# Tuning a nanobody against Pcc1, swap by swap

The starting design was a 120-residue nanobody aimed at Pcc1, a protein from Euryarchaeota annotated as a transcription factor.

Starting nanobody: QWQLVESGGGLVQAGGSLRLSCTASGFTLSDYRTAWYRQTAGNEREWVAFILSNGFLVYAKSVKGRFTISRDNAKNTVYLQMNSLKPEDTAVYYCATEDDDDDDYGPDHWGQGTPVTVSS

Target sequence: MMHEAIFTFETPDTGVIVRSLLPEAETDGAGRSWGTITETSESSFEIRIRAEDLTALRAALNTWLRLVQIAEEMVQTTKKAGRTNE

Folding the sequences together gives this model.
């Protein structure tokens, strides 16, 4: 039985986050699920996850949430640090 | 000593609003991912909204634009503002926290739940 979840994210850093995460959408992390990431506006994107069961869906969601958080934190760190090598 | 206590549920007419609260004790909410889940009779719990430890907001598509998750770090409390409620939003709403490094793929702590009924 295939399960699906669609989650929306709101951030002014949508373009950067979507571009940094696109490679993850082209790979199947666990072999039992896959996800796609789609920019829906300049400040929002969606992640759509399909999985064979709820356990796989939950695992995939947790992986995507962690990746999004890491990407957001890297963007914020870059903004606070300004230029590298100064 | 870790506790999560939900409140704010009740009976409301379709089109109405409710604000749910989830207050933590024994730990700092902003160190964790906090989520609202909901469960209808005979069904599995479904994700509603998350606030990540860094403050990033995530919504299920079915509630986007109607529900807003937020956190007040001074009160150690997470809120779910639910607007434009529909009968299909009727469920028991649970607050839960998850470790960002979670390797068992599920929430570590749950509240007891607060029931919400939306009548037409």
């Amino acid at each position: 039985m295939m399960h699906e979840a669609i989650f929306t994210f709101e951030t002014p850093d949508t373009g950067v986050i979507v571009r940094s995460l696109l490679p993850e959408a082209e790979t199947d992390g666990a072999g039992r699920s896959w996800g796609t990431i789609t920019e829906t506006s300049e400040s929002s994107f969606e992640i759509r996850i399909r999985a064979e069961d709820l356990t796989a869906l939950r695992a995939a969601l947790n992986t995507w949430l962690r990746l999004v958080q890491i990407a957001e934190e890297m963007v914020q760190t870059t903004k606070k640090a300004g230029r590298t090598n100064e | 000593q870790w506790q999560l206590v939900e409140s704010g549920g009740g009976l409301v007419q379709a089109g109405g609003s409710l604000r749910l609260s989830c207050t933590a004790s024994g730990f700092t909410l902003s160190d964790y991912r906090t989520a609202w889940y909901r469960q209808t009779a005979g069904n599995e719990r479904e994700w509603v909204a998350f606030i990540l430890s860094n403050g990033f907001l995530v919504y299920a598509k079915s509630v986007k634009g109607r529900f807003t998750i937020s956190r007040d770090n001074a009160k150690n409390t997470v809120y779910l503002q639910m607007n434009s409620l529909k009968p299909e939003d009727t469920a028991v709403y649970y607050c839960a926290t998850e470790d960002d490094d979670d390797d068992d793929y599920g929430p570590d702590h749950w509240g007891q739940g607060t029931p919400v009924t939306v009548s037409s």

Every binding verdict here was computed from predicted structures, and nothing was measured. Residues are numbered sequentially along each chain, not by an antibody scheme.

The nanobody lay across a strand and a helical face of the target. Its Y59 and K61 made backbone hydrogen bonds to T8 and I6 on the target strand. Its W47, F50 and V58 covered a hydrophobic patch that included target F7, F9, L61 and L65. Along the helix, binder R33 and S53 hydrogen-bonded to target N62 and Q69, respectively. This design served as the first lead.

## Round 1: D100I and Y105D

Both swaps were in the binder's CDR3 loop, where D100 grazed target R66 and Q69, and Y105 rested on target A59. The predicted binding call: greatly weakened relative to the current lead.

The variant had no reliable placement on the target, so its contacts could not show which swap was responsible.

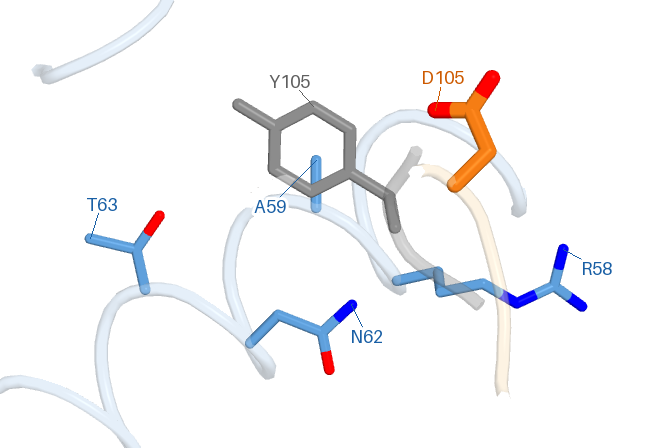
Y105D near target R58, A59, N62 and T63, with the old side chain gray, the new one orange and target residues blue. The close-ups each come from a single predicted structure, whose polar contacts are dashed; the text follows the consensus of the predictions, so the two can differ.

## Round 2: N54D and E98D

Binder N54, in CDR2, lay against target Q69 and E73, while E98, in CDR3, brushed target N62. In this model, changing both to aspartate appeared to leave the nanobody much worse at binding.

No convincing pose emerged. A negative charge near target E72 and E73 may have been repelled, though the shorter side chain at binder position 98 could also have mattered.

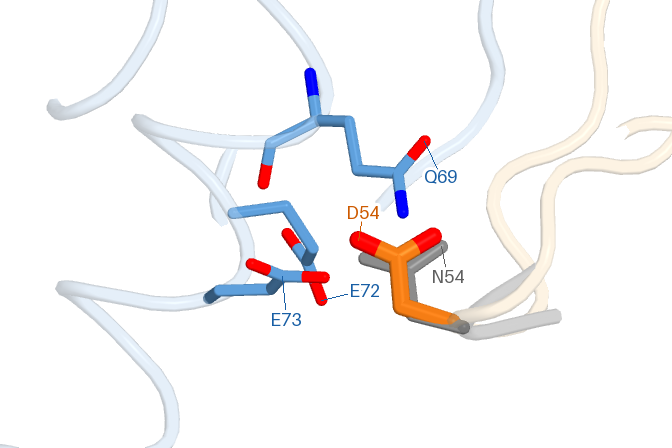
N54D beside target Q69, E72 and E73.

## Round 3: F56V

Binder F56, in CDR2, touched target F9 and T11 on one side and the helix residues V68 and E72 on the other. Swapping it for valine was predicted to improve binding, and the variant became the current lead.

Valine kept the contacts with target F9 and T11. Binder Y59 picked up target E10 and binder D100 settled against target Q69, while a few other contacts lapsed. A compact hydrophobic side chain probably fitted between strand and helix more easily than a ring.

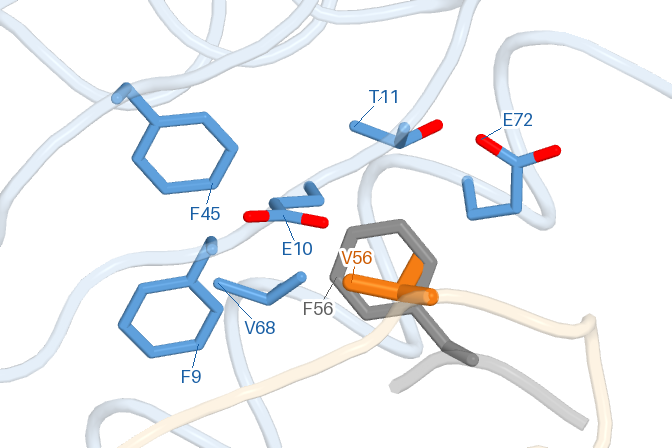
F56V among target F9, T11, V68 and E72.

## Round 4: S53T

Binder S53, in CDR2, hydrogen-bonded to target Q69. Given S53T, the variant was expected to roughly equal the current lead in binding, and it was not kept.

Threonine made the same bond, although binder D100 slipped off target Q69. The hydroxyl seemed to do the work, with the extra methyl adding little.

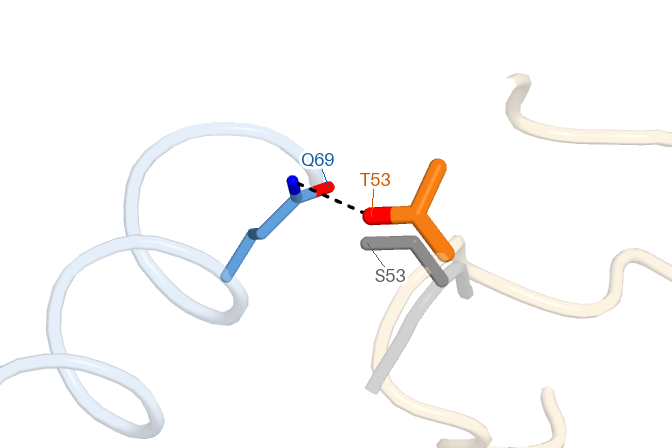
S53T next to target Q69.

## Round 5: D100L

Binder D100, in CDR3, sat against target Q69. So here was the deal with D100L: predicted binding stayed about the same, and the lead stood.

Leucine still touched Q69 and added a backbone hydrogen bond to target R66. The contacts did not explain why that brought no gain.

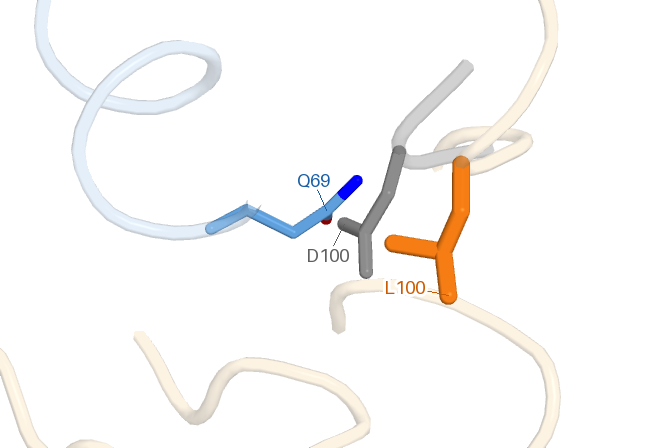
D100L next to target Q69.

## Round 6: Y59L and Y105E

Binder Y59, in CDR2, paired its backbone with target T8 and leaned on E10, while Y105, in CDR3, skimmed target R58 and N62. The computed binding call for the two swaps: weakened relative to the current lead.

The nanobody took a different pose, with L59 bonding to the backbone of target I6 and E105 finding no lasting partner. Tyrosine 59 may have helped keep the strands aligned, but its role was not isolated.

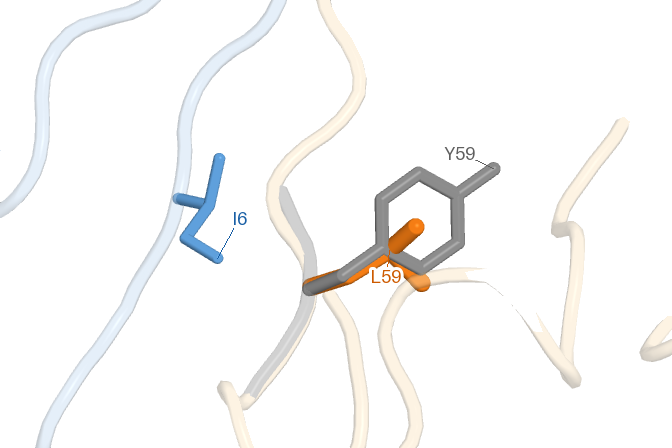
Y59L beside target I6.

## Round 7: L52Y and D100I

Binder L52, in CDR2, lightly touched target L65, V68 and Q69, and binder D100 also met Q69. In this model, the swaps appeared to make the nanobody a far poorer binder.

It could not be placed with confidence. Tyrosine may have crowded the helix, or the branched isoleucine may have strained CDR3. D100I had also featured in round 1, but was never tested alone.

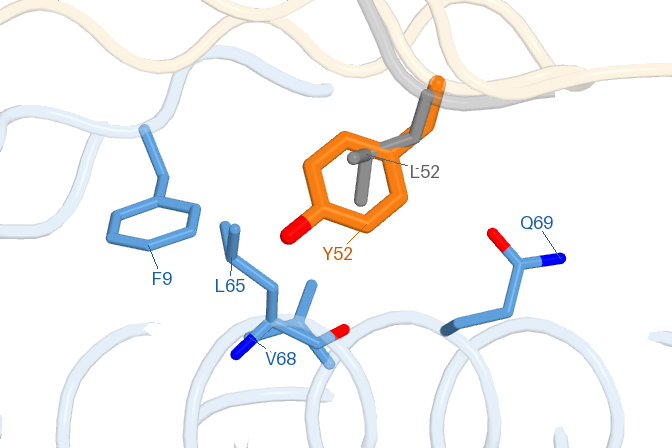
L52Y among target F9, L65, V68 and Q69.

## Round 8: V56Y

Binder V56 nestled against target F9 and T11. Given V56Y, the variant was expected to fall short of the current lead in binding.

Tyrosine held on to F9 alone, and the pose shifted. New contacts formed, including a salt bridge from binder E98 to target R58, but binder S53 lost its bond to target Q69 and binder W47 left target L61. The ring probably pushed the nanobody out of position.

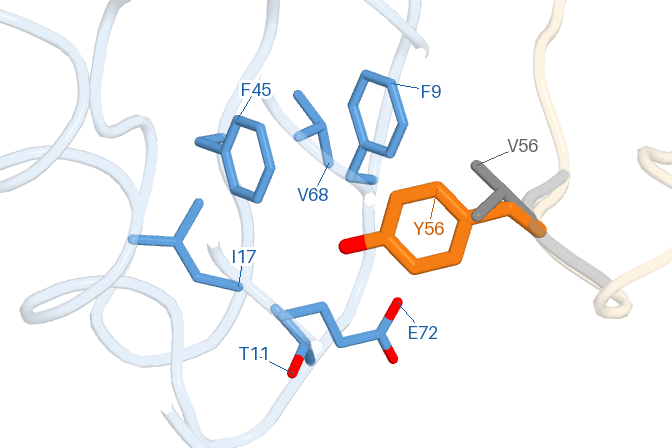
V56Y among target F9, T11, V68 and E72.

## Round 9: N54S and V56F

In CDR2, binder N54 lay against target Q69 and E72, and binder V56 against target F9 and T11. The story with this pair was that predicted binding got much worse.

Serine made no steady contact, phenylalanine touched only target F9, and the bond from binder S53 to target Q69 disappeared. Undoing round 3 likely explained part of the loss, and serine may have added to it.

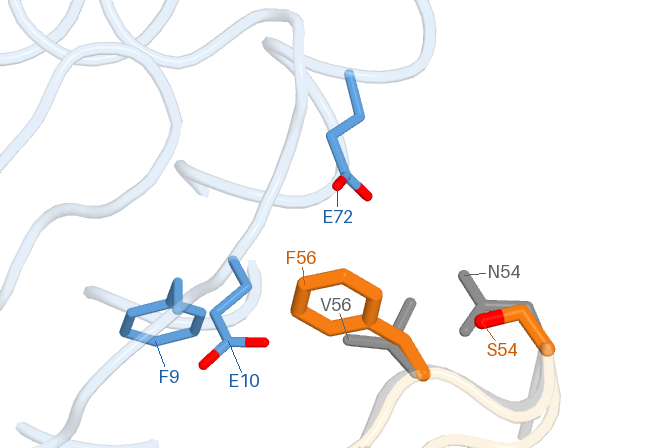
V56F and N54S near target F9, E10 and E72.

## Round 10: N54G and Y105G

These swaps removed the side chains of binder N54, which met target Q69 and E72, and binder Y105, which just reached target R58 and N62. The predicted binding call: improved relative to the current lead. Both glycines were carried forward.

G54 only grazed target E72 and G105 had no stable contact. Binder D100 left target Q69, but binder V56 now reached target V68. Glycine's small size and flexibility may have let CDR2 settle closer, although neither swap could be credited separately.

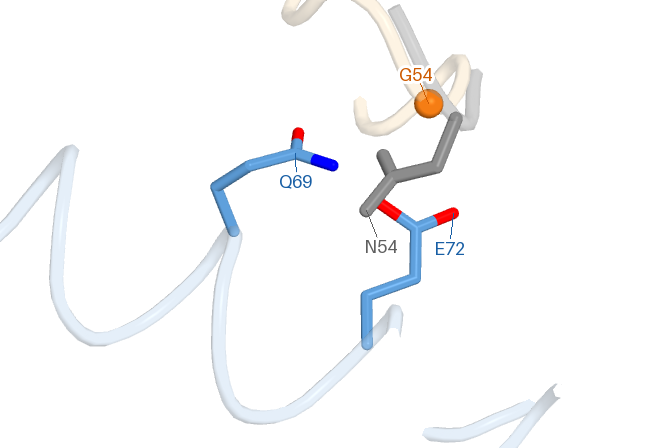
N54G beside target Q69 and E72.

## Round 11: V58F

Binder V58, in CDR2, was tucked among target F7, F9 and L65. In this model, V58F appeared to leave the nanobody far worse at binding.

No dependable pose was found. Phenylalanine matched the greasy surroundings, but the space was probably too tight for it.

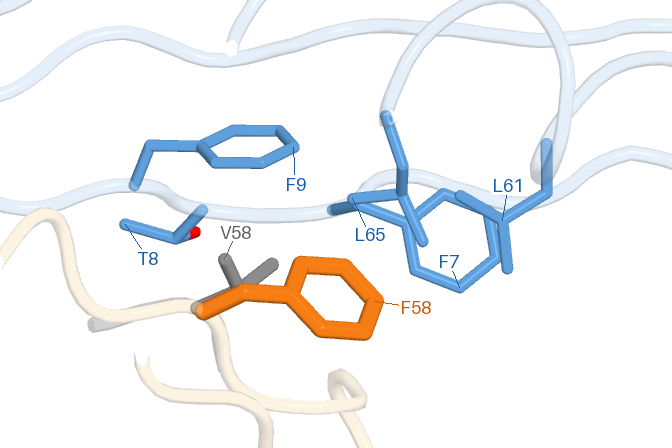
V58F among target F7, F9, L61 and L65.

## Round 12: G54E

Binder G54 made only glancing contact with target E72. G54E was predicted to weaken binding sharply.

The glutamate did no more than brush target Q69. It may have been repelled by the acidic stretch of helix nearby, as suspected for aspartate in round 2, or it may have cost the loop useful flexibility.

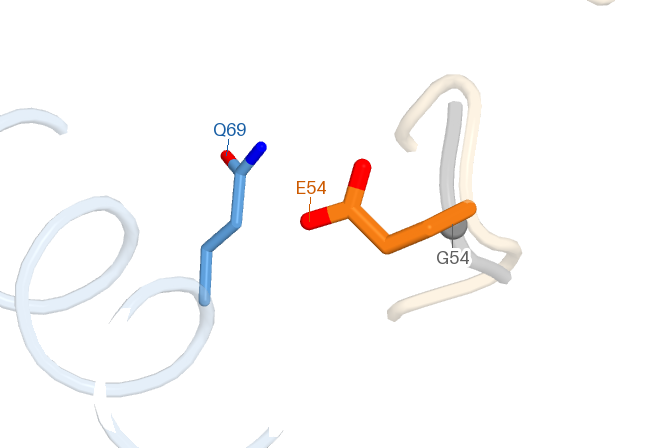
G54E next to target Q69.

## Round 13: R33A and V56N

Binder R33, in CDR1, hydrogen-bonded to target N62 and lay on L65, while binder V56 touched target F9, T11, V68 and E72. Given both swaps, binding was expected to fall far short of the current lead.

The variant had no trustworthy pose. Asparagine plausibly put a polar group into a largely hydrophobic niche, and alanine may have left a gap over the helix.

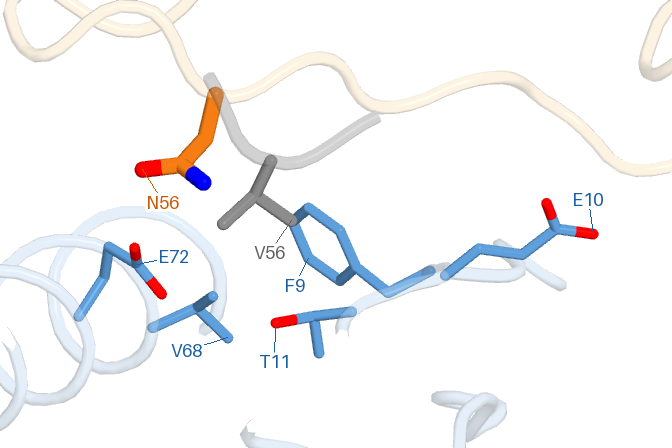
V56N among target F9, T11, V68 and E72.

## Round 14: V58L and D103S

Binder V58 sat against target F7, F9 and L65, whereas D103, in CDR3, had no regular partner. Here was the deal with this variant: its modelled binding was much worse.

Its placement was too uncertain to read contacts from. Together with round 11, the result suggested little room beyond valine at position 58, though D103S could have contributed.

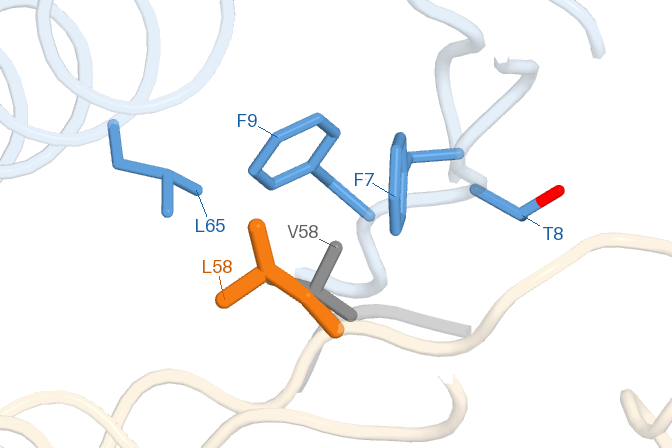
V58L among target F7, T8, F9 and L65.

## Round 15: V56K

Binder V56 filled the niche formed by target F9, T11, V68 and E72. The computed binding call for lysine there: severely weakened relative to the current lead.

Lysine formed a salt bridge with target E72 but gave up valine's packing. Binder F50 and L52 lost target F7 and V68, respectively, and binder K61 came close to the like-charged target R48. The salt bridge apparently could not repay those costs.

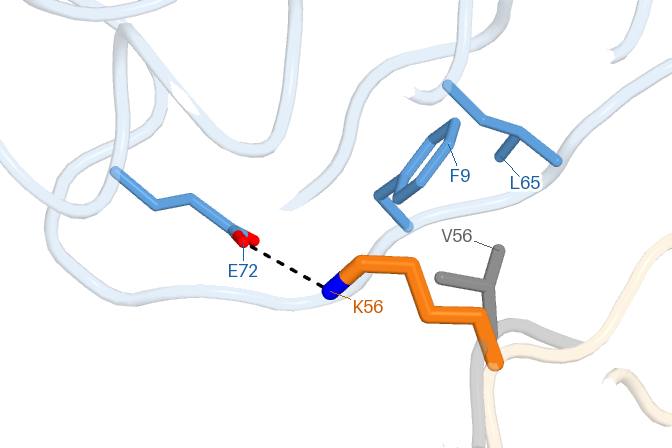
V56K near target F9, L65 and E72.

## Round 16: R33L and D100L

Binder R33 still bonded to target N62 and touched L65, while binder D100 no longer had a steady contact. In this model, the two leucines appeared to leave the nanobody better at binding, and the variant became the current lead.

L33 only skimmed target L65, but L100 lay against target L65 and Q69 and made a backbone hydrogen bond to R66. D100L alone had been neutral in round 5, so removing the long arginine may have opened its way to L65. The glycines added in between could also have helped.

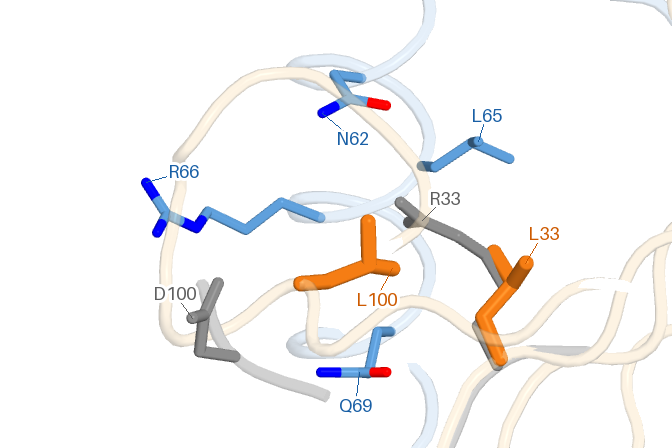
D100L and R33L along target N62, L65, R66 and Q69.

## Round 17: D31W

Binder D31, in CDR1, had no consistent contact with the target. D31W was predicted to have essentially no effect on binding, and it was not kept.

Tryptophan found no steady partner either, suggesting that this position lay outside the working interface.

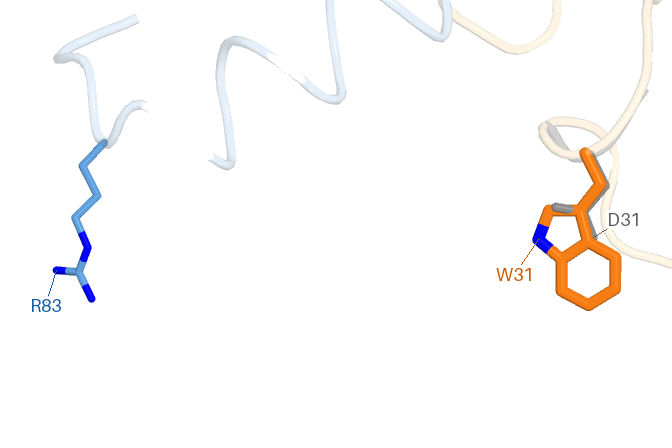
D31W shown with target R83.

## Round 18: V56F

Binder V56 remained in contact with target F9, T11, V68 and E72. Given V56F, the variant was expected to bind far less well than the current lead.

The ring kept target T11, V68 and E72 and reached I17, but lost F9. Binder L52 and A60 came away from target V68 and F7, respectively, and binder K61 neared target R48. Extra bulk again seemed to disturb the surrounding fit.

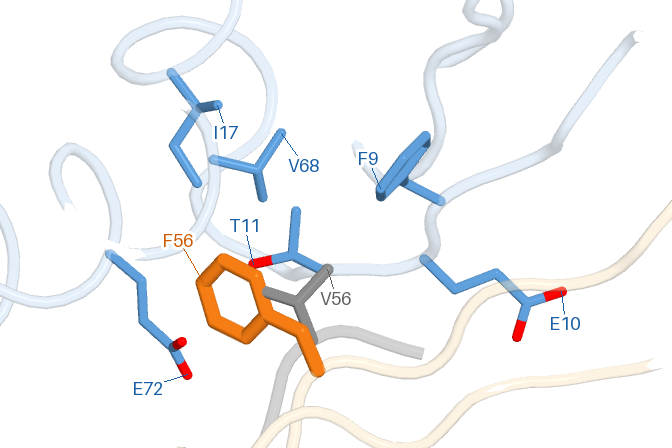
V56F among target F9, T11, I17, V68 and E72.

## The final design

The best design came from round 16 and carried R33L, N54G, F56V, D100L and Y105G. It was predicted to bind far better than the starting nanobody, with a confidently modelled interface.

Final sequence: QWQLVESGGGLVQAGGSLRLSCTASGFTLSDYLTAWYRQTAGNEREWVAFILSGGVLVYAKSVKGRFTISRDNAKNTVYLQMNSLKPEDTAVYYCATEDLDDDDGGPDHWGQGTPVTVSS

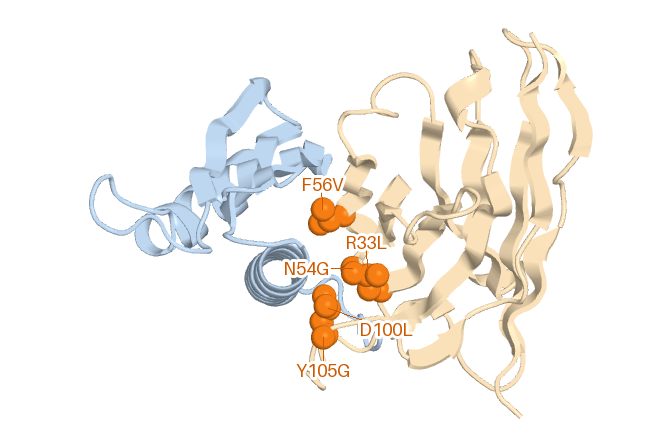
The final complex, with the target pale blue, the binder pale orange and the side chains that differ from the start as orange spheres.

## What Pcc1 wants from a binder

The predictions favored a binder that paired with the target's strand and covered the hydrophobic patch beside it. Binder L57, Y59 and K61 made backbone bonds to target E10, T8 and I6, while binder W47, F50, V56 and V58 covered target F7, F9, L61, L65 and V68. Valine was the best residue tried at both 56 and 58.

Along the helix, the predictions favored leucines at binder positions 33 and 100, introduced together, as were the glycines at 54 and 105. Serine or threonine at 53 supplied a hydrogen bond to target Q69. In the final model, acidic CDR3 residues completed the polar edge, with binder E98 bonding to target N62, D101 to target Q69 and R66, and D103 forming a salt bridge with R66.

The clearest things to avoid, on these predictions, were aromatic rings or lysine at binder position 56, phenylalanine at 58, and glutamate at 54 near the target's acidic E72 and E73. Between strand and helix, a snug hydrophobic fit appeared to count for more than extra bulk or a new salt bridge.